Side-chain substitutions in a nanobody against nucleoside 2-deoxyribosyltransferase

The target was nucleoside 2-deoxyribosyltransferase.

Target sequence: MKKIYISGKITNNANYKADFEAAELALKIAGFQPVNPAEEHLPDGATWADYMRHDIKLLCDCDAIYMLNGWRESAGAKIEHKLARDLGIEIIYEIKKPVYNTEYRHAQYMKNREEINRKARARYRAKCGIKAIKEAE

Starting nanobody, numbered sequentially rather than by an antibody scheme: QVQLQESGGGLVQSGGSLRLSCAASRNISNLNGMGWYRQAPGNQRELVASIDNNDTTIYVDSVKGRFTISRDIAENTVYLQMNSLNPEDTAVYYCKGYLLRRSGLYSYWGKGTQVTVSS

This is the structural model for those sequences.
């Protein structure tokens, strides 16, 4: 069973636990053995560097690394990505397709619906310009 | 690209049964795993059951013993047999598939089918 380390943005990501847990589940469903570093706890006083050293040990024990969306915004994930590339550890990316996330997309739509409607009206007017004012429908 | 189409949802009385089907546009033996998720109003979409290419299954605790996931490779279909339904099972049920290709783990969702369990 392929052992896969999960890499992504933890710092300044309020949803990081949920993101890593979702990735862990996805890898399990796909028949892999996930390694989730977000569940690791070091003694009080551990620094960012202490966590990185720990996480690198976990990564080195894996057959592959799974890069979450947004990993390029994470210093730790970029270090892990470069290490995986230099050591020949297989790199697998989270492929973000437009998932129909009704709740998130609905909230974004409601937040900006007035602007969306204004742009749609403006686009319609531009497309239908002088010709659309004519009497025919 | 993989297209997934759910069917078999509907209205059923508490204690009843339904069988959901998820038809795939590609041979399901080429997918790494498939599963059923559900979303009740106001909740996040959550796993119900999954099955991989070795027929290893995962069930959430709330459905163990009541739901059975299975697949039929010849029909390119994954099933969810739902027995002893209760109102808390009311949700939109989604099929999801996973495919590993060229350094990427792809996933595909169906459009969902409504299951409503009345008291």
């Amino acid at each position: 069973m392929k052992k896969i380390y999960i890499s992504g943005k933890i710092t300044n990501n309020a949803n990081y636990k949920a993101d890593f847990e979702a990735a862990e589940l996805a890898l399990k469903i796909a028949g892999f053995q996930p390694v989730n570093p977000a569940e690791e706890h070091l003694p009080d006083g551990a620094t960012w560097a202490d966590y990185m050293r720990h996480d690198i040990k976990l990564l080195c024990d894996c057959d592959a690394i799974y890069m979450l969306n947004g990993w390029r915004e994470s210093a730790g994930a970029k270090i892990e990505h470069k290490l995986a590339r230099d050591l020949g550890i297989e790199i697998i990316y989270e492929i973000k397709k437009p998932v129909y996330n009704t709740e998130y997309r609905h909230a974004q739509y409601m937040k900006n619906r007035e602007e969306i409607n204004r742009k749609a009206r403006a686009r319609y007017r531009a497309k239908c310009g002088i010709k659309a004012i004519k009497e025919a429908e | 690209q993989v297209q997934l189409q759910e069917s078999g949802g509907g209205l059923v009385q508490s204690g009843g049964s339904l069988r959901l089907s998820c038809a795939a546009s590609r041979n399901i033996s080429n997918l790494n795993g498939m599963g059923w998720y559900r979303q009740a109003p106001g909740n996040q979409r959550e796993l119900v059951a999954s099955i991989d290419n070795n027929d290893t299954t995962i069930y959430v605790d709330s459905v163990k013993g009541r739901f059975t996931i299975s697949r039929d490779i010849a029909e390119n279909t994954v099933y969810l047999q739902m027995n002893s339904l209760n109102p808390e099972d009311t949700a939109v049920y989604y099929c999801k598939g996973y495919l590993l290709r060229r350094s990427g783990l792809y996933s595909y969702w169906g459009k969902g089918t409504q299951v409503t369990v009345s008291s």

Nothing was measured in a laboratory; every structure and outcome here was a computational prediction.

The first step combined two binder substitutions, D52E in CDR2 and S103T in CDR3. After them, the binder was predicted to hold the target far more loosely than the starting design, which remained the incumbent, or best design so far. D52 had rested against target G31, while S103 had only grazed target Y93. The variant could not be placed reliably on the target. Each substitution kept the chemistry and added one carbon, suggesting little tolerance at one or both sites.

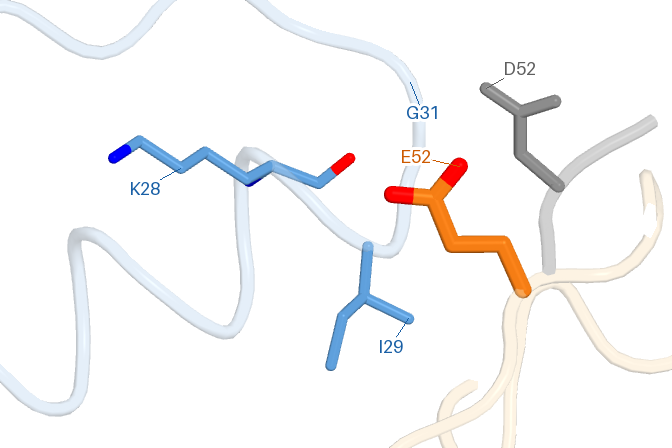
D52E beside target K28, I29 and G31, with the old side chain in gray, the new one in orange and target residues in blue. Each close-up shows one of several predicted models, with close polar atoms joined by dashes; some don't hold up in repeat predictions, and the text doesn't count them.

The second step made L105Y in CDR3. This variant was expected to engage the target much less strongly than the incumbent. L105 had packed against target Y66 and shared a backbone hydrogen bond with target Y93, both strand residues. With tyrosine, no dependable binding arrangement emerged, perhaps because its length or polar hydroxyl suited this nonpolar contact poorly.

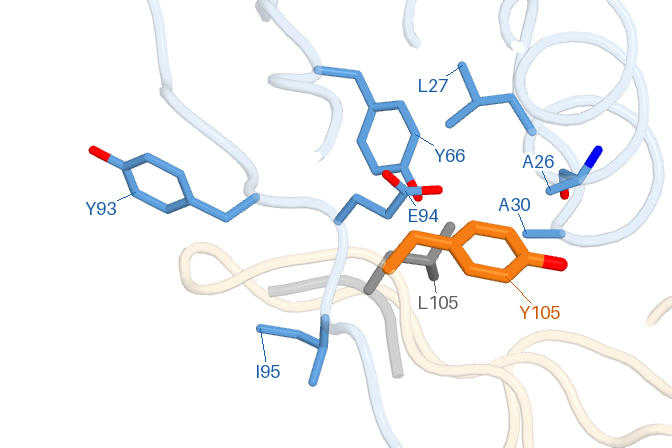
L105Y overlaid on the earlier pose, near target residues including A30, Y66 and Y93.

The third step tried L105V, which appeared strongly detrimental to predicted binding. Again the binder found no convincing position. Valine is hydrophobic like leucine, but shorter and branched next to the backbone, so it may have fallen short of target Y66 or disturbed the backbone pairing with target Y93.

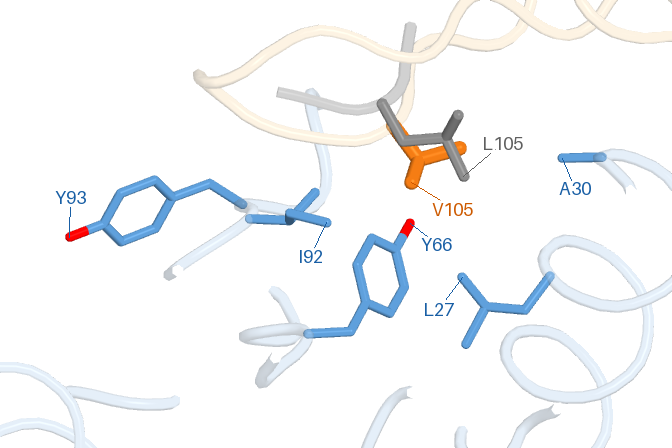
L105V overlaid on the earlier pose, with target L27, A30, Y66, I92 and Y93.

The fourth step introduced G33R in CDR1, after which the modelled grip on the target was far looser than the incumbent's. G33 had lightly touched I29 and A30 at the end of a target helix. The variant's placement was too uncertain to show new contacts, but a long, charged side chain was probably hard to fit beside these nonpolar residues.

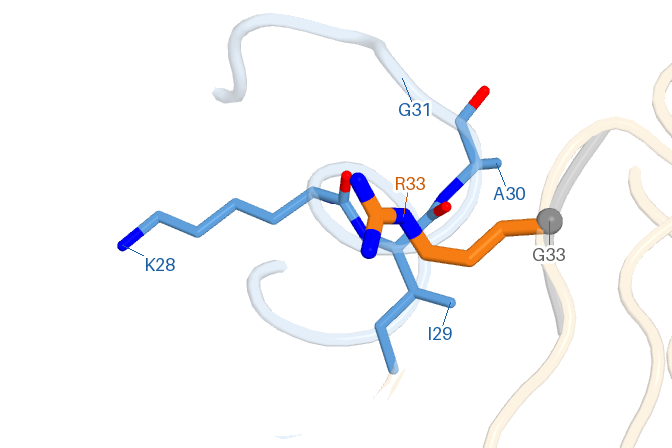
G33R overlaid on the earlier pose, with target K28, I29, A30 and G31.

The fifth step paired D52M with S103F. The variant was predicted to engage the target less strongly than the incumbent. M52 lay against target I29 instead of G31, and the binder's framework residue L47 lost its own contact with I29. Meanwhile, F103 formed a backbone hydrogen bond with target Y93, and binder L105 gained one with target I95, along with packing against target A30. The added contacts did not make a better design, and neither substitution could be blamed alone.

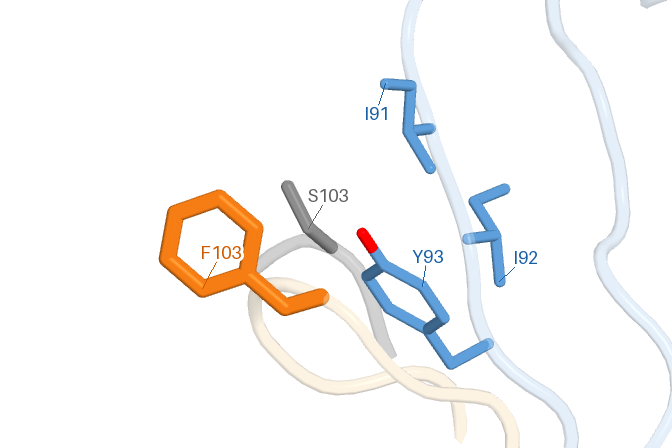
S103F beside target I91, I92 and Y93.

The sixth step made S103G, which appeared beneficial to predicted binding and entered the incumbent. Where serine had only brushed target Y93, glycine made a backbone hydrogen bond with it. Glycine's conformational freedom may have let CDR3 settle against the strand more easily, although F103 had shown that the bond itself did not require glycine.

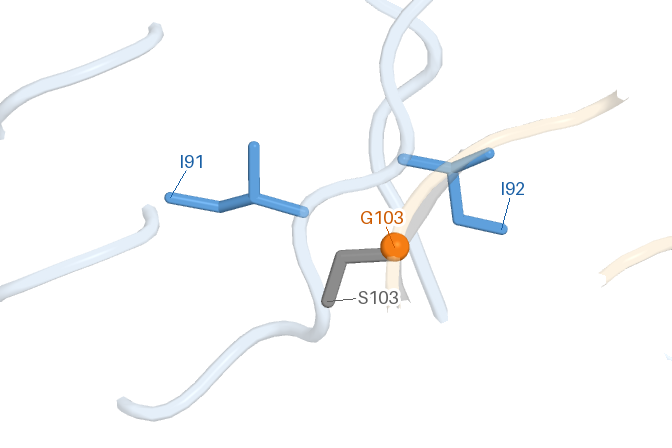
S103G beside target I91 and I92.

The seventh step brought L105M and Y106I into CDR3. Afterwards, the binder was expected to hold on much more loosely than the incumbent. In the incumbent, L105 contacted target Y66 and bonded through its backbone to target Y93 and I95, while Y106 leaned on I95. The variant yielded no trustworthy complex. A more flexible chain at 105, the loss of the ring at 106, or both could have been responsible.

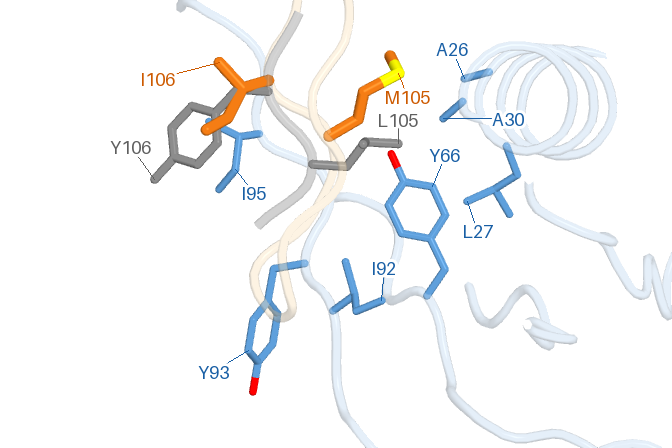
L105M and Y106I overlaid on the earlier pose, near target residues including Y66, Y93 and I95.

The eighth step made G104I in CDR3. This variant engaged the target more strongly than the incumbent in the prediction, and replaced it. G104 had merely skimmed target I92, Y93 and I95, whereas I104 packed against I95. The likely benefit was a hydrophobic contact from a position that had offered no side chain.

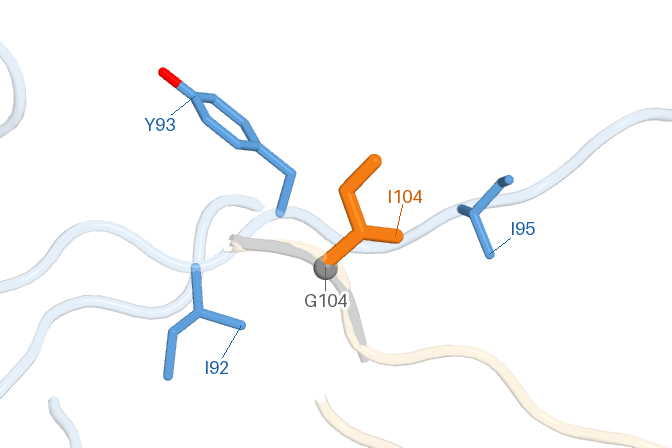
G104I beside target I92, Y93 and I95.

The ninth step combined Y98N and G103I in CDR3, and the pair appeared severely detrimental to computed binding. Y98 had covered A26, I29 and A30 on the target helix, and G103 had bonded to the backbone of target Y93. The new contacts could not be assigned with confidence. Small, polar asparagine may have been a poor partner for the helix, and isoleucine may have constrained the loop, but their effects were not separated.

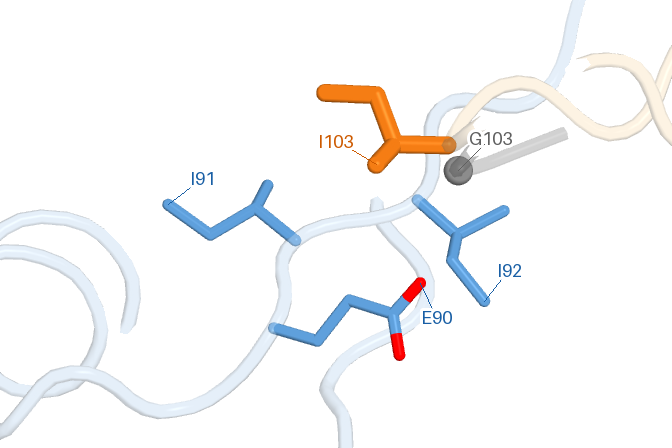
G103I beside target E90, I91 and I92.

The tenth step tried Y98M, after which the binder was predicted to hold on about as tightly as the incumbent. Methionine still reached target A26, I29 and A30, although binder L47 lost contact with I29. This suggested that nonpolar bulk and reach mattered more here than tyrosine's ring or hydroxyl specifically. The incumbent kept Y98.

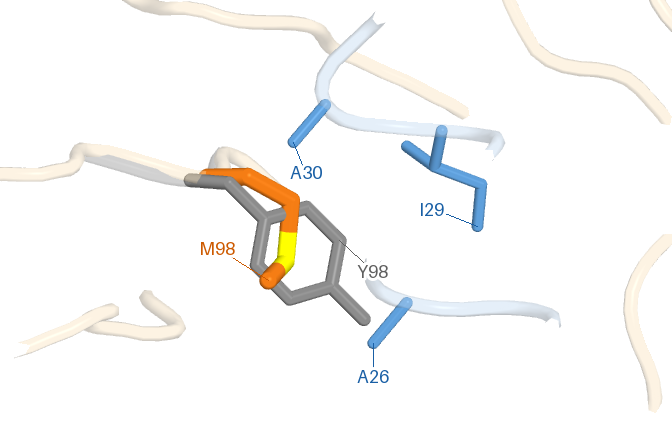
Y98M beside target A26, I29 and A30.

The eleventh step paired Y98H with L105F. The variant was modelled as engaging the target roughly as strongly as the incumbent, which stayed in place. H98 retained target A26 and I29 but lost A30. F105 kept the contacts with target Y66 and Y93, reached target A26, L27 and A30, and added a backbone hydrogen bond to target I95 that the incumbent by then lacked. Binder I58 lost contact with target K28. Gains may have offset losses; in this setting, at least, position 105 accepted an aromatic ring.

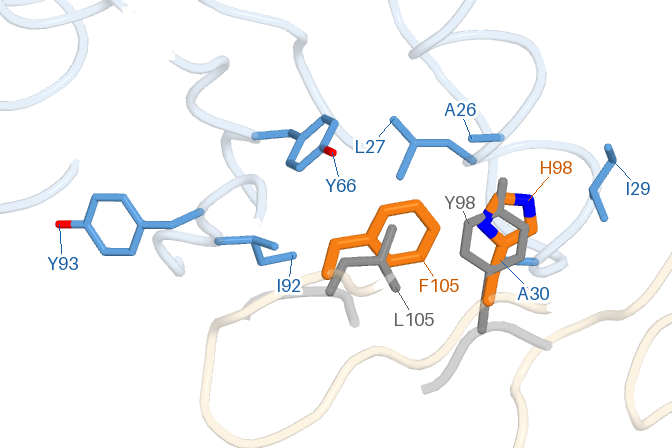
Y98H and L105F among target residues including A26, L27, I29, A30 and Y66.

The twelfth step made Y98T, which appeared highly detrimental to predicted binding. Threonine kept only the contact with target A30, giving up A26 and I29. Since methionine and histidine had both reached those residues, threonine was probably too short to span the helix face.

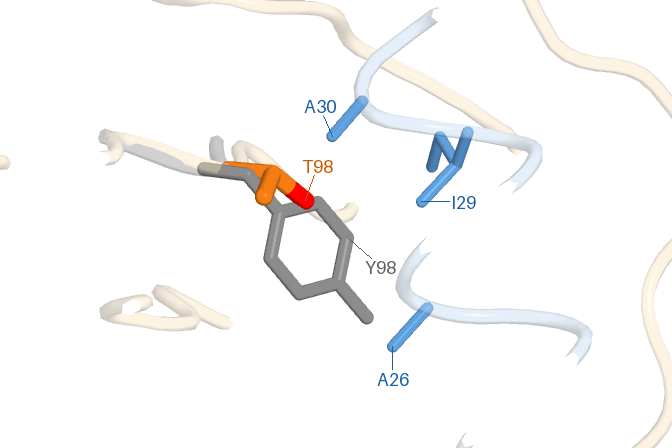
Y98T beside target A26, I29 and A30.

The thirteenth step combined M34V in CDR1 with R101S in CDR3. With these, the binder was predicted to hold on more tightly than the incumbent, and both were carried forward. Residue 34 scarcely met target I29 before or after, and residue 101 had no consistent target contact in either form. The contacts did not explain the gain or show which substitution supplied it.

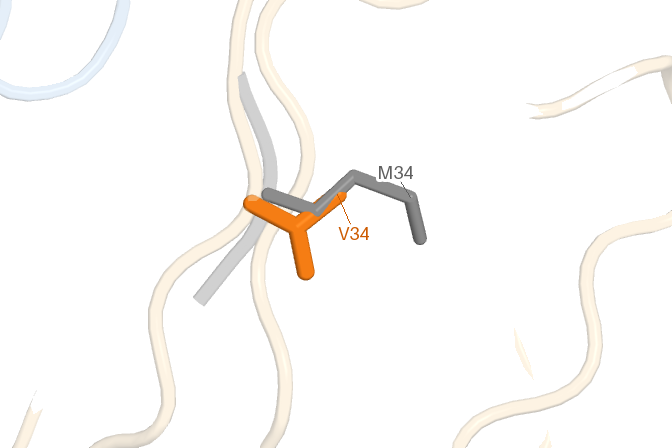
M34V, with no target residue close enough to be drawn.

The fourteenth step made S50D in CDR2. The variant was expected to engage the target far less strongly than the incumbent. S50 had sat against target I29, and with aspartate the binder had no well-defined placement. Burying a negative charge against a hydrophobic side chain is costly, which plausibly accounted for the loss.

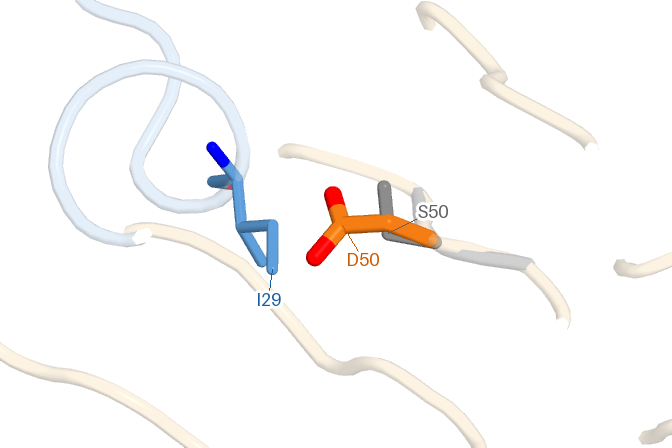
S50D overlaid on the earlier pose, beside target I29.

The fifteenth step paired V34A with I104L, which together appeared very damaging to predicted binding. A34 still just grazed target I29, and L104 kept the packing against target I95 while adding Y93. These contacts offered no explanation. Alanine may have left a gap within the nanobody, or leucine may have shifted the loop, but neither was tested alone.

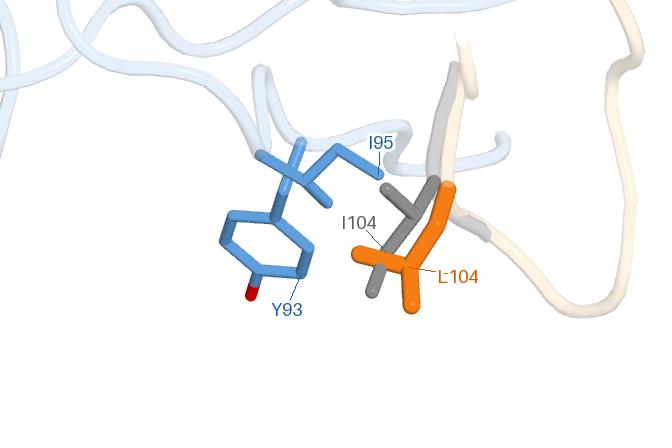
I104L beside target Y93 and I95, with the old binder overlaid on the new pose.

The best design overall came from the thirteenth step and carried M34V, R101S, S103G and G104I. It was predicted to bind far better than the starting nanobody, with a confidently modelled interface.

Final sequence: QVQLQESGGGLVQSGGSLRLSCAASRNISNLNGVGWYRQAPGNQRELVASIDNNDTTIYVDSVKGRFTISRDIAENTVYLQMNSLNPEDTAVYYCKGYLLSRGILYSYWGKGTQVTVSS

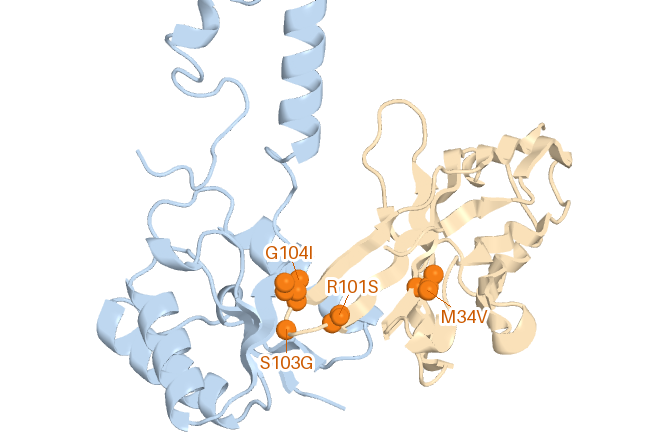
The whole final complex, with the target in pale blue, the binder in pale orange and side chains that differ from the start as orange spheres.

The predictions favored a binder that covered both the target helix and the neighboring strands. At the helix, binder Y98 spanned target A26, I29 and A30, supported by binder L47 on L25 and I29, S50 on I29, N32 on A30, I58 on K28 and D52 on the adjoining G31. Position 98 seemed to need reach and nonpolar surface, as tyrosine or methionine provided, with histidine tolerated alongside F105. Positions 33 and 50 did better with their small, uncharged residues. Positions 32, 47 and 58 were never varied.

Along the strands, the predictions favored glycine at binder position 103 and a sizeable hydrophobic residue at 105, both bonded through the backbone to target Y93. Leucine served at 105, as did phenylalanine alongside H98. Binder I104 and Y106 supplied nonpolar packing on target I95, and binder L100 did so on target I92. Binder V34 and S101 were favored as a pair despite little direct contact. The choices to avoid were arginine at 33, aspartate at 50, threonine at 98, and valine or tyrosine at 105. Replacing D52 or Y106, or introducing A34 or L104, also called for caution, though these fared poorly only as parts of pairs.